Designing a nanobody against a DUF427 domain-containing protein

Target, a DUF427 domain-containing protein from Pseudomonadota: MTHTAIWHGKVIAASDRTLEVGGYVYFPRESVQMELLTASARTADDLKCPHGVRFYDLADGGAVSKRAAWSYEAPQPAMKPVDHWIGFWEDVEIK

Starting nanobody binder, numbered sequentially rather than by an antibody scheme: DVQLQASGGGSVQAGGSLRLSCVASQNIYSFRGMGWYRQVPGSQRERVALIFIDLPYYAGSVEGRFTISRDNAKNSIYLQMNNLKPEDSAVYYCRAYLSRAYWGQGTQVTVSS

Computed backbone of the complex, before any changes:
């Protein structure tokens, strides 16, 4: 599938090999400007996820969107197709 | 387009309770996240409570007092607000995320001491 992720007017990911799983669009890691992402502190609620969810903050200059991206980094079989792929939400637009 | 209708605001005494409702114009199973934000005049909207990837998240100032819930059959989310304080007074907005964020109309909550 083809998608573009836009954050504050900037293209932060673009791929023609995205997948939609469980109603969410996932980008291959190589299609994402990973330098804008910093792993968020893991919360107790994050630990309840059976797929090993990791949240990331988006930051570029003075703009910060905390926990605006996520990745399943220990997925069970249902989420294996997007293992370590990146999903976006919050103030990110997926086109 | 997604339309969101928030309701349930009102005036209560400190220590009281209110329940906010937000009804979506379409099935909410496909929403990536839904939640509640609040705003006082002159300030930015702040996140209050959120359901995202089937997990609830709360602002520290409301944790233990507020509960977010979802009823897919009614295309609705709710915010149960208990032990209300004057600092909870704000306009409350529901928000849904699909491919981008959508906002409902605000509903006023006023807590008097």
């Amino acid at each position: 599938m083809t998608h573009t992720a836009i954050w504050h007017g900037k293209v932060i990911a673009a791929s023609d090999r995205t997948l939609e799983v469980g109603g969410y669009v996932y980008f291959p890691r190589e299609s994402v400007q990973m330098e804008l992402l910093t792993a968020s502190a893991r919360t107790a609620d994050d630990l309840k996820c059976p797929h090993g969810v990791r949240f990331y903050d988006l930051a570029d200059g003075g703009a910060v969107s905390k926990r605006a991206a996520w990745s399943y980094e220990a997925p069970q079989p249902a989420m294996k197709p997007v293992d370590h792929w990146i999903g976006f939400w919050e103030d990110v637009e997926i086109k | 387009d997604v339309q969101l209708q928030a309701s349930g605001g009102g005036s209560v005494q400190a220590g009281g309770s209110l329940r906010l409702s937000c009804v979506a114009s379409q099935n909410i199973y496909s929403f990536r996240g839904m939640g509640w934000y609040r705003q006082v005049p002159g300030s930015q909207r702040e996140r209050v409570a959120l359901i995202f990837i089937d997990l609830p998240y709360y602002a520290g100032s409301v944790e233990g007092r507020f509960t977010i819930s979802r009823d897919n059959a009614k295309n609705s989310i709710y915010l149960q607000m208990n032990n209300l304080k004057p600092e909870d007074s704000a306009v409350y907005y529901c928000r849904a995320y699909l491919s981008r964020a959508y906002w409902g109309q605000g509903t006023q909550v006023t807590v008097s001491s």

All structures and binding effects here are computed estimates, untested by experiment.

1. Problem: What does the binder replacement p.Tyr57Ile do in CDR2? Solution: The variant is predicted to bind worse than the start, which remains the incumbent, or best design so far. Tyr57 lies against target Asp45 and Phe55 and hydrogen-bonds to Asp46. Isoleucine has neither ring nor hydroxyl, which may explain why no reliable binding arrangement emerges.

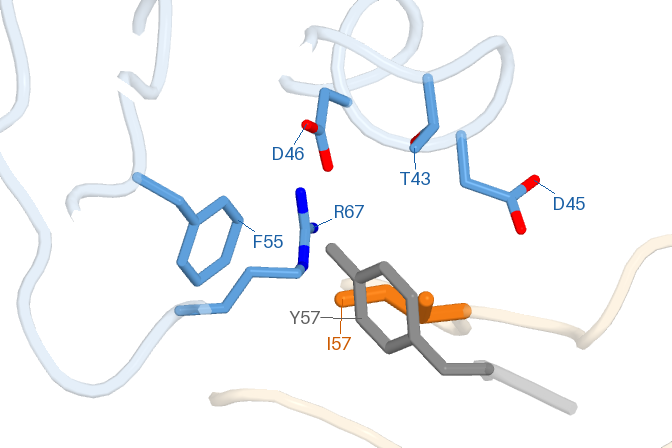
Binder p.Tyr57Ile is shown near target Asp45, Asp46 and Phe55, with the old side chain gray, the new one orange and target residues blue. Dashes in these pictures mark polar contacts in a single prediction; only those that persist from model to model count as bonds in the text.

2. Problem: How does p.Phe52Ala + p.Pro56Lys fare in CDR2? Solution: Computed binding goes down, and the binder's placement becomes uncertain. Phe52 sits among target Tyr24, Phe55, Trp70 and Trp89, whereas Pro56 only grazes target Asp45. Alanine probably leaves the aromatic patch underfilled, though the two replacements are not tested separately.

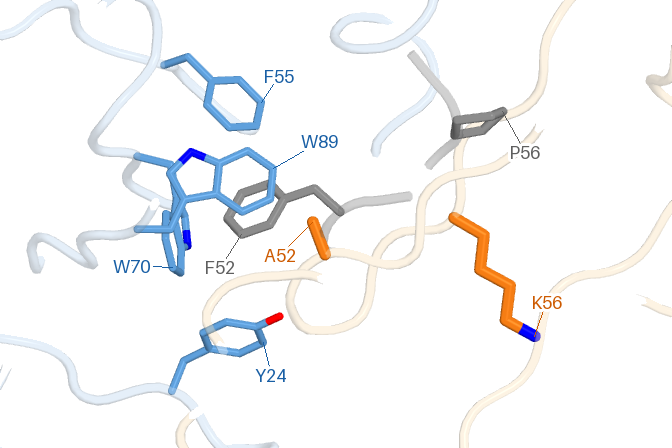
Binder p.Phe52Ala is shown with target Tyr24, Phe55, Trp70 and Trp89.

3. Problem: What follows from p.Arg32Trp in CDR1? Solution: This design is predicted to bind more weakly. Arg32 rests against target Tyr24 and hydrogen-bonds to it through the backbone. Tryptophan could in principle keep that bond, but its rigid bulk may fit poorly where a flexible, charged chain lay. No dependable arrangement is found.

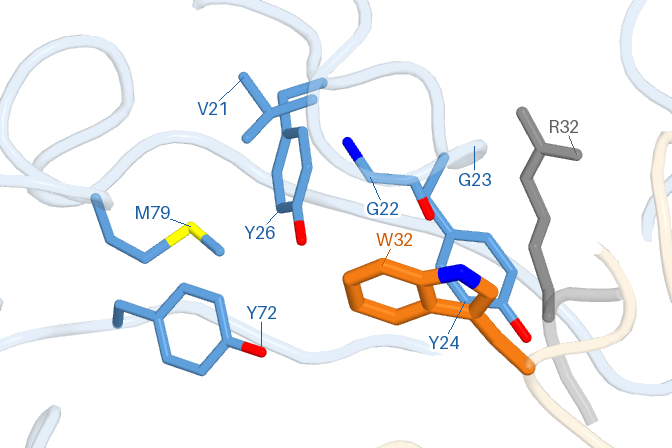
Binder p.Arg32Trp is shown with target Gly23, Tyr24 and Tyr26.

4. Problem: What happens with p.Leu55Ala in CDR2? Solution: The nanobody is predicted to bind worse and has no clear placement. Leu55 presses against target Lys48 and Cys49, and alanine is probably too short to cover the nonpolar parts of those residues.

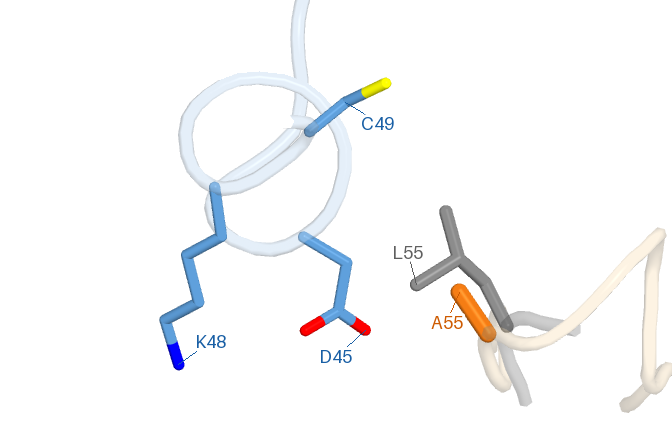
Binder p.Leu55Ala is shown with target Asp45, Lys48 and Cys49.

5. Problem: How does p.Ser30Pro + p.Gly33Ser in CDR1 compare? Solution: Computed binding goes down, leaving the complex poorly defined. Binder Ser30 has no lasting contact, and Gly33 only brushes target Tyr24. The contacts explain little, though adding proline and removing glycine could alter the loop's shape.

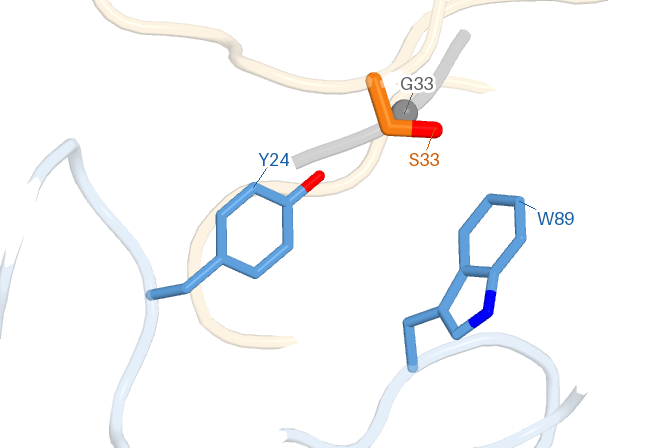
Binder p.Gly33Ser is shown with target Tyr24 and Trp89.

6. Problem: What does p.Phe52Leu + p.Ser99Asn do across CDR2 and CDR3? Solution: The variant is predicted to bind far more tightly and becomes the incumbent. Leu52 keeps target Phe55, Trp70 and Trp89 but leaves Tyr24, while Asn99 retains the backbone hydrogen bond to target Ile94. Binder Arg32 gains a salt bridge to target Glu20, and framework Arg47 meets target Lys66 and bonds to its backbone. Binder Tyr57 loses target Asp46 and Phe55. The interface may settle more favorably overall, but neither replacement can be credited alone.

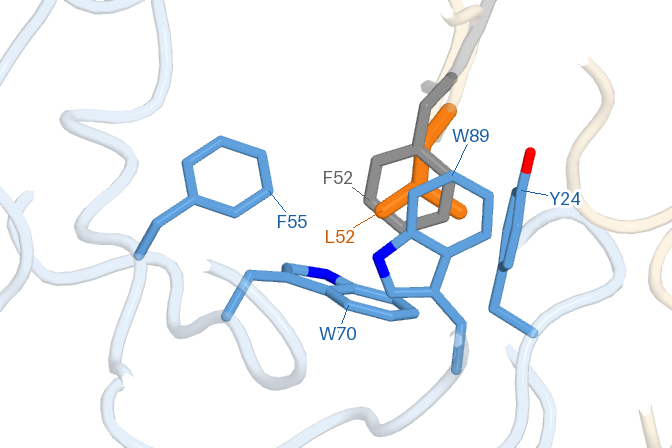
Binder p.Phe52Leu is shown with target Tyr24, Phe55, Trp70 and Trp89.

7. Problem: What comes of p.Leu52Lys + p.Ile53Asn + p.Arg95Lys + p.Tyr97Asn? Solution: Computed binding goes down sharply, with no trustworthy placement. Binder Leu52 and Ile53 cover the target's aromatic patch, where burying charged or polar groups is probably costly. In CDR3, Arg95 forms a salt bridge with target Glu90, and Tyr97 lies against target Trp89 and Glu90. Lysine keeps arginine's charge but changes its bonding geometry, and asparagine lacks tyrosine's broad ring.

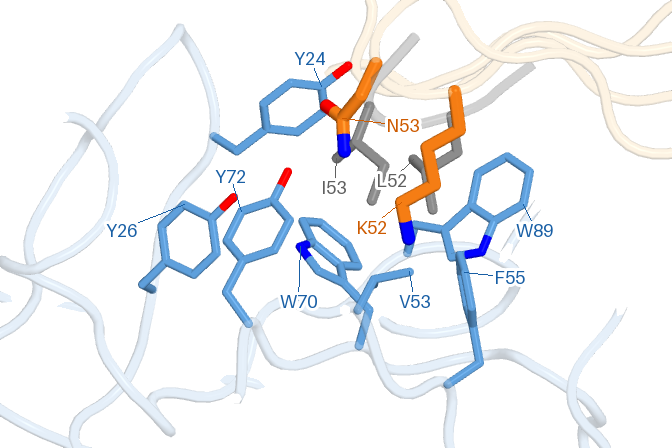
Binder p.Leu52Lys + p.Ile53Asn is overlaid on the earlier complex near target Phe55, Trp70 and Trp89.

8. Problem: How does p.Leu52Ile + p.Ile53Gly fare in CDR2? Solution: It is predicted to bind far worse, and its position is unresolved. Glycine removes the side chain that meets target Tyr24, Trp70 and Tyr72. Isoleucine keeps binder position 52 hydrophobic but branches nearer the backbone. Either could spoil the fit against the rings.

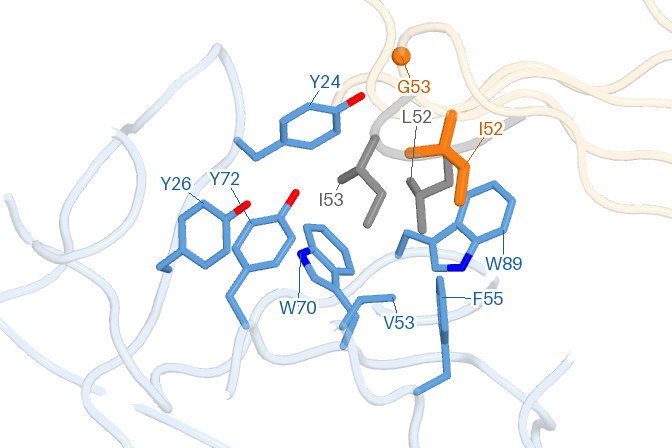
Binder p.Leu52Ile + p.Ile53Gly is overlaid on the earlier complex near target Tyr24, Trp70 and Tyr72.

9. Problem: What does p.Ile53Leu do alone? Solution: The design is predicted to bind more weakly. Leu53 still meets target Tyr24, Trp70 and Tyr72 but loses the backbone hydrogen bond to Tyr24. Among other shifts, binder Leu52 leaves target Trp70, while Tyr57 gains target Asp45 and Phe55. The altered branching may seat this version of the loop less well.

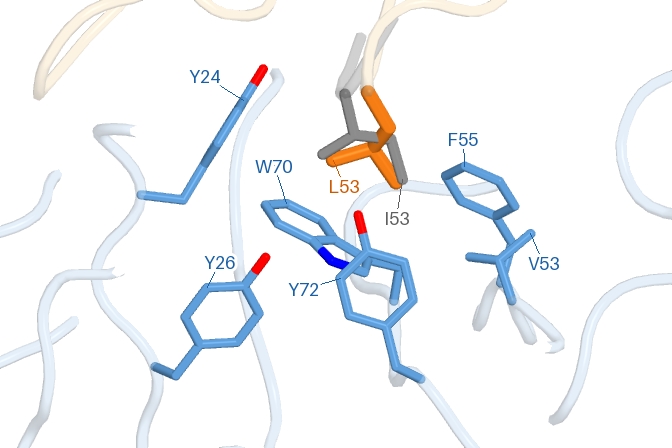
Binder p.Ile53Leu is shown with target Tyr24, Trp70 and Tyr72.

10. Problem: What is the effect of p.Pro56Val + p.Tyr57Lys? Solution: Computed binding goes down steeply, and no reliable complex emerges. In the incumbent, Pro56 touches target Asp45, and Tyr57 lies against target Thr43 and Arg67. Lysine removes the ring and may bring a repelling charge near that arginine, though valine could also contribute.

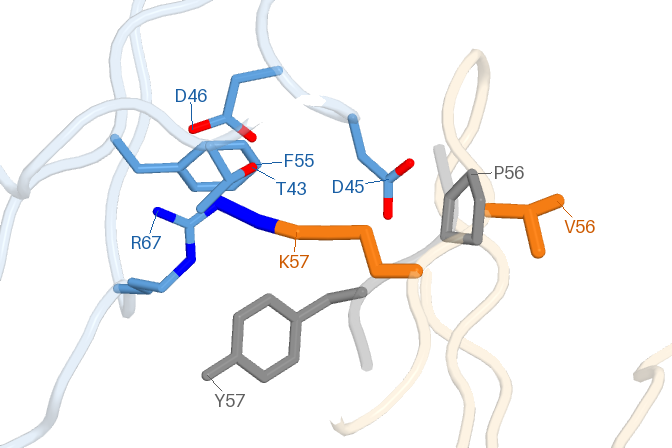
Binder p.Pro56Val + p.Tyr57Lys is shown with target Thr43, Asp45 and Arg67.

11. Problem: Where does p.Ile51Tyr + p.Tyr57Gly in CDR2 lead? Solution: The result is predicted to bind much worse. Gly57 gives up target Thr43 and Arg67 and only skims Asp45, while Tyr51, like isoleucine, hardly reaches the target. Backbone bonds to target Tyr24 move from binder residues 32 and 53 to 33 and 52, suggesting a shifted fit that does not repay the lost ring.

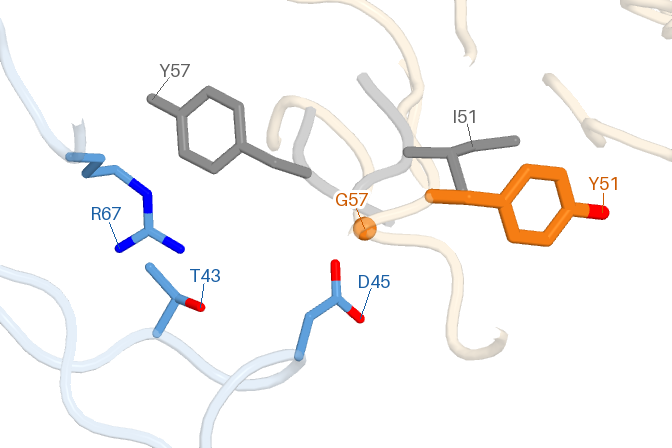
Binder p.Ile51Tyr + p.Tyr57Gly is shown with target Thr43, Asp45 and Arg67.

12. Problem: How does p.Ile53Pro + p.Pro56Arg + p.Tyr97His + p.Asn99Tyr compare? Solution: This variant is predicted to bind far more weakly and cannot be placed reliably. Proline could disturb binder residue 53's backbone bond to target Tyr24. Histidine may not reproduce Tyr97's hydrogen bond to the backbone of target Val92. The step isolates no single cause.

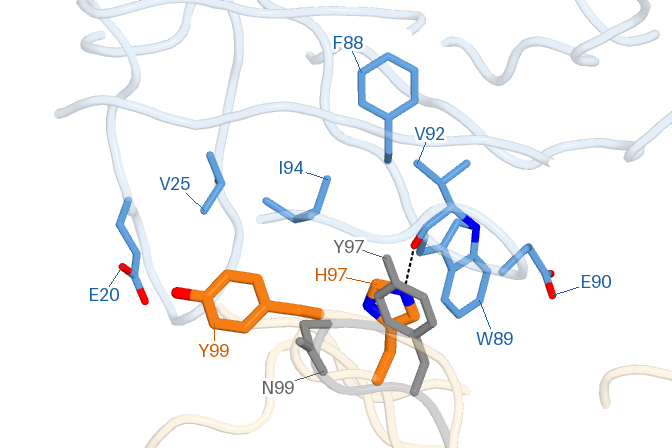
Binder p.Tyr97His + p.Asn99Tyr is shown with target Trp89, Val92 and Ile94.

13. Problem: What happens with p.Pro56His + p.Tyr57Trp + p.Arg95Glu + p.Tyr97Arg? Solution: Computed binding goes down greatly, and the new contacts are uncertain. Binder Arg95 pairs with target Glu90 and bonds to its backbone, so glutamate would likely turn attraction into repulsion. Replacing the two contacting tyrosines and the proline may add to the loss.

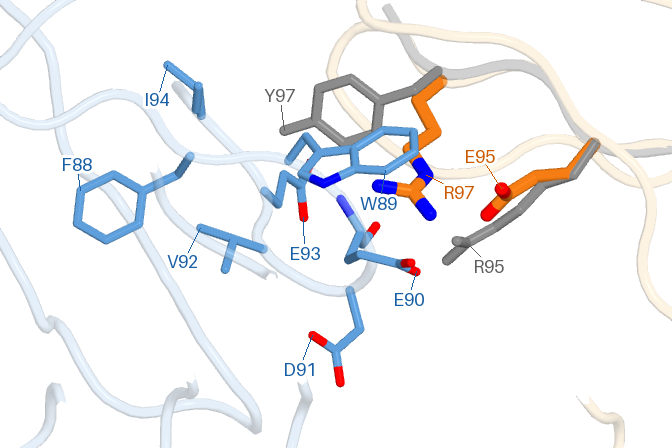
Binder p.Arg95Glu + p.Tyr97Arg is overlaid on the earlier complex near target Trp89, Glu90 and Val92.

14. Problem: What does p.Leu55Tyr do in CDR2? Solution: The nanobody is predicted to bind far worse, with no settled placement. Leu55 now nestles against target Asp45, Asp46 and Phe55, where tyrosine may be too bulky. Together with alanine in step 4, this suggests a site suited to a medium-sized aliphatic chain.

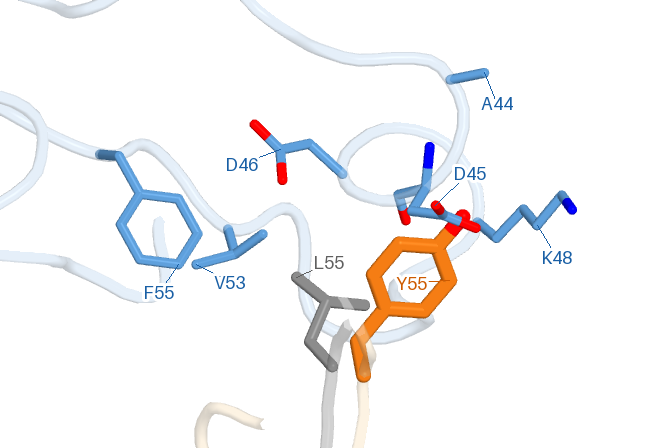
Binder p.Leu55Tyr is overlaid on the earlier complex near target Asp45, Asp46 and Phe55.

15. Problem: What follows from p.Pro56Leu next door? Solution: Computed binding goes up, making this the incumbent. Leu56 touches target Asp45 more lightly than proline does, but binder Leu55 regains target Lys48, and Tyr57 recovers target Asp45 and its hydrogen bond to Asp46. Binder Tyr37 and Arg47 lose target Glu90 and Lys66, respectively. The benefit seems indirect, perhaps because releasing proline's backbone constraint lets its neighbors settle.

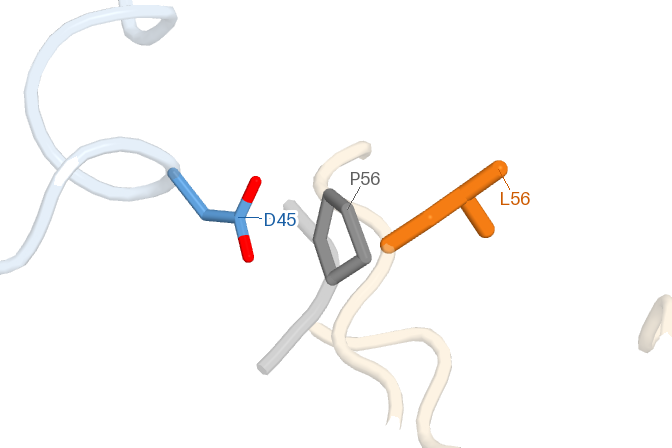
Binder p.Pro56Leu is shown with target Asp45.

16. Problem: How does p.Tyr29Ser + p.Gly33Ala + p.Ile53Leu + p.Asp54Gly fare across CDR1 and CDR2? Solution: It is predicted to bind better, and all four replacements enter the incumbent. Ala33 adds a contact with target Trp89, plausibly through its methyl group. Leu53 keeps target Tyr24, Phe55 and Trp70, along with the backbone bond lost in step 9. Binder position 29 still has no lasting contact, and 54 still grazes target Tyr24. No replacement is isolated, and leucine at 53 may depend on its neighbors or simply be offset by them.

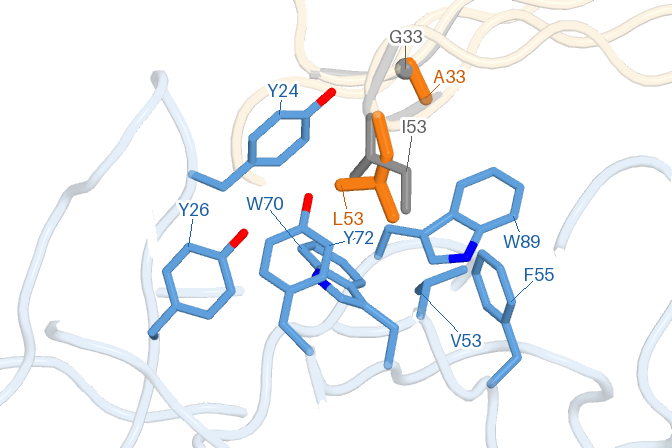
Binder p.Gly33Ala + p.Ile53Leu is shown with target Tyr24, Phe55, Trp70 and Trp89.

17. Problem: What comes of p.Leu56Asp + p.Tyr57Trp + p.Arg95Tyr + p.Asn99Pro? Solution: Computed binding goes down sharply, without a dependable arrangement. Proline lacks the amide hydrogen that binder residue 99 may need to bond with target Ile94, and Tyr95 cannot form the salt bridge to target Glu90. Binder Asp56 adds negative charge near target Asp45, and Trp57 may forfeit the bond to target Asp46. Any of these could contribute.

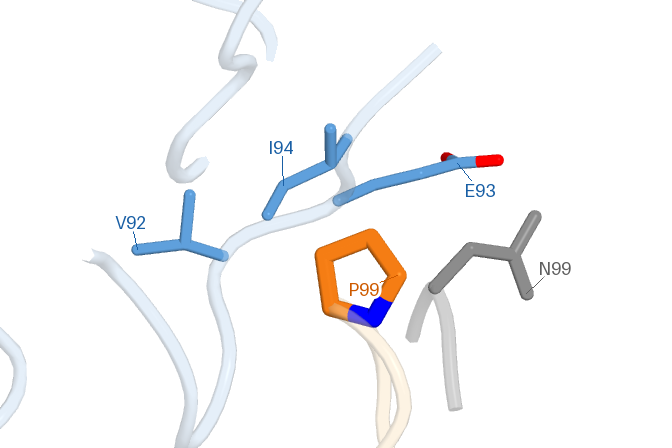
Binder p.Asn99Pro is overlaid on the earlier complex near target Val92, Glu93 and Ile94.

18. Problem: What is the effect of p.Leu52Ile + p.Leu53Met + p.Tyr97Gly + p.Asn99Asp? Solution: The design is predicted to bind much more weakly, and its placement is unclear. Glycine removes the ring lying against target Trp89, Glu90 and Val92, a plausible cost. Reshaping both leucines on the aromatic patch and adding a negative charge near an acidic target stretch may also matter.

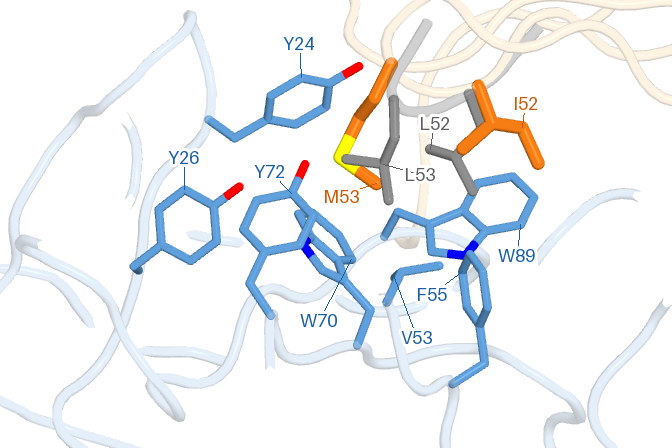
Binder p.Leu52Ile + p.Leu53Met is overlaid on the earlier complex near target Tyr24, Phe55 and Trp89.

19. Problem: How does p.Leu55Gly + p.Leu56Pro compare? Solution: It is predicted to bind far worse, with no well-defined complex. Glycine strips away the side chain touching target Lys48 and Cys49, while proline reverses step 15 at a position that only brushes target Asp45. Earlier single replacements suggest that both contribute.

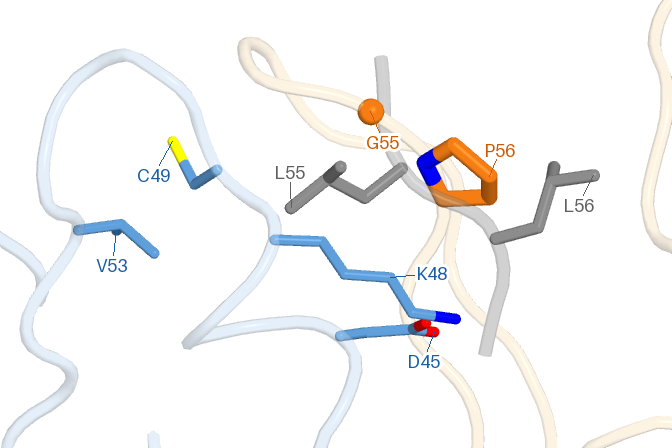
Binder p.Leu55Gly + p.Leu56Pro is shown with target Asp45, Lys48 and Cys49.

The best design is the incumbent from step 16, predicted to bind far better than the start and with a confidently modeled interface. It carries p.Tyr29Ser + p.Gly33Ala + p.Phe52Leu + p.Ile53Leu + p.Asp54Gly + p.Pro56Leu + p.Ser99Asn.

Its sequence is: DVQLQASGGGSVQAGGSLRLSCVASQNISSFRAMGWYRQVPGSQRERVALILLGLLYYAGSVEGRFTISRDNAKNSIYLQMNNLKPEDSAVYYCRAYLNRAYWGQGTQVTVSS

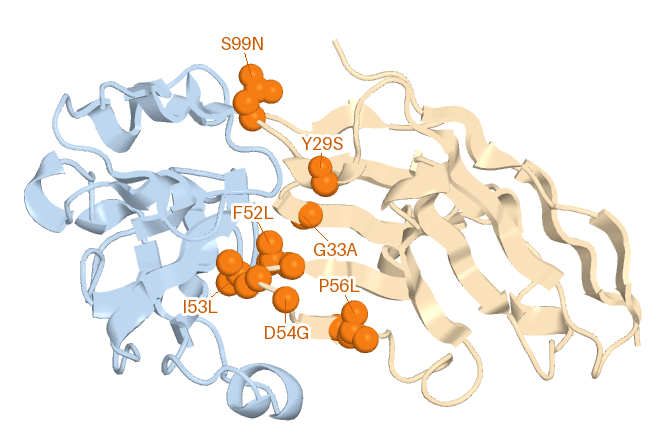
The whole final complex shows the target in pale blue, the binder in pale orange and side chains changed from the start as orange spheres.

The predictions favor a binder that covers target Tyr24, Phe55, Trp70 and Trp89 with nonpolar side chains, here leucines at 50, 52 and 53 and a small alanine at 33. Alongside them, they favor a medium-sized Leu55 against target Lys48 and Cys49, leucine over proline at 56, and Tyr57 with its ring and hydrogen bond at target Asp45 and Asp46.

Around this core, the favored design pairs binder Arg32 and Arg95 with target Glu20 and Glu90. Its Tyr97 lies against target Trp89 and bonds to the backbone of Val92, and its Arg100 rests on target Glu93. Backbone hydrogen bonds join binder positions 32 and 53 to target Tyr24, and 99 to target Ile94.

The predictions disfavor tryptophan at binder position 32, much smaller or larger residues at 55, and loss of tyrosine at 57. Less certainly, because the evidence comes from combined replacements, they also disfavor tiny or polar residues at 52 and 53, loss of Arg95 or Tyr97, and proline where the backbone bonds to the target.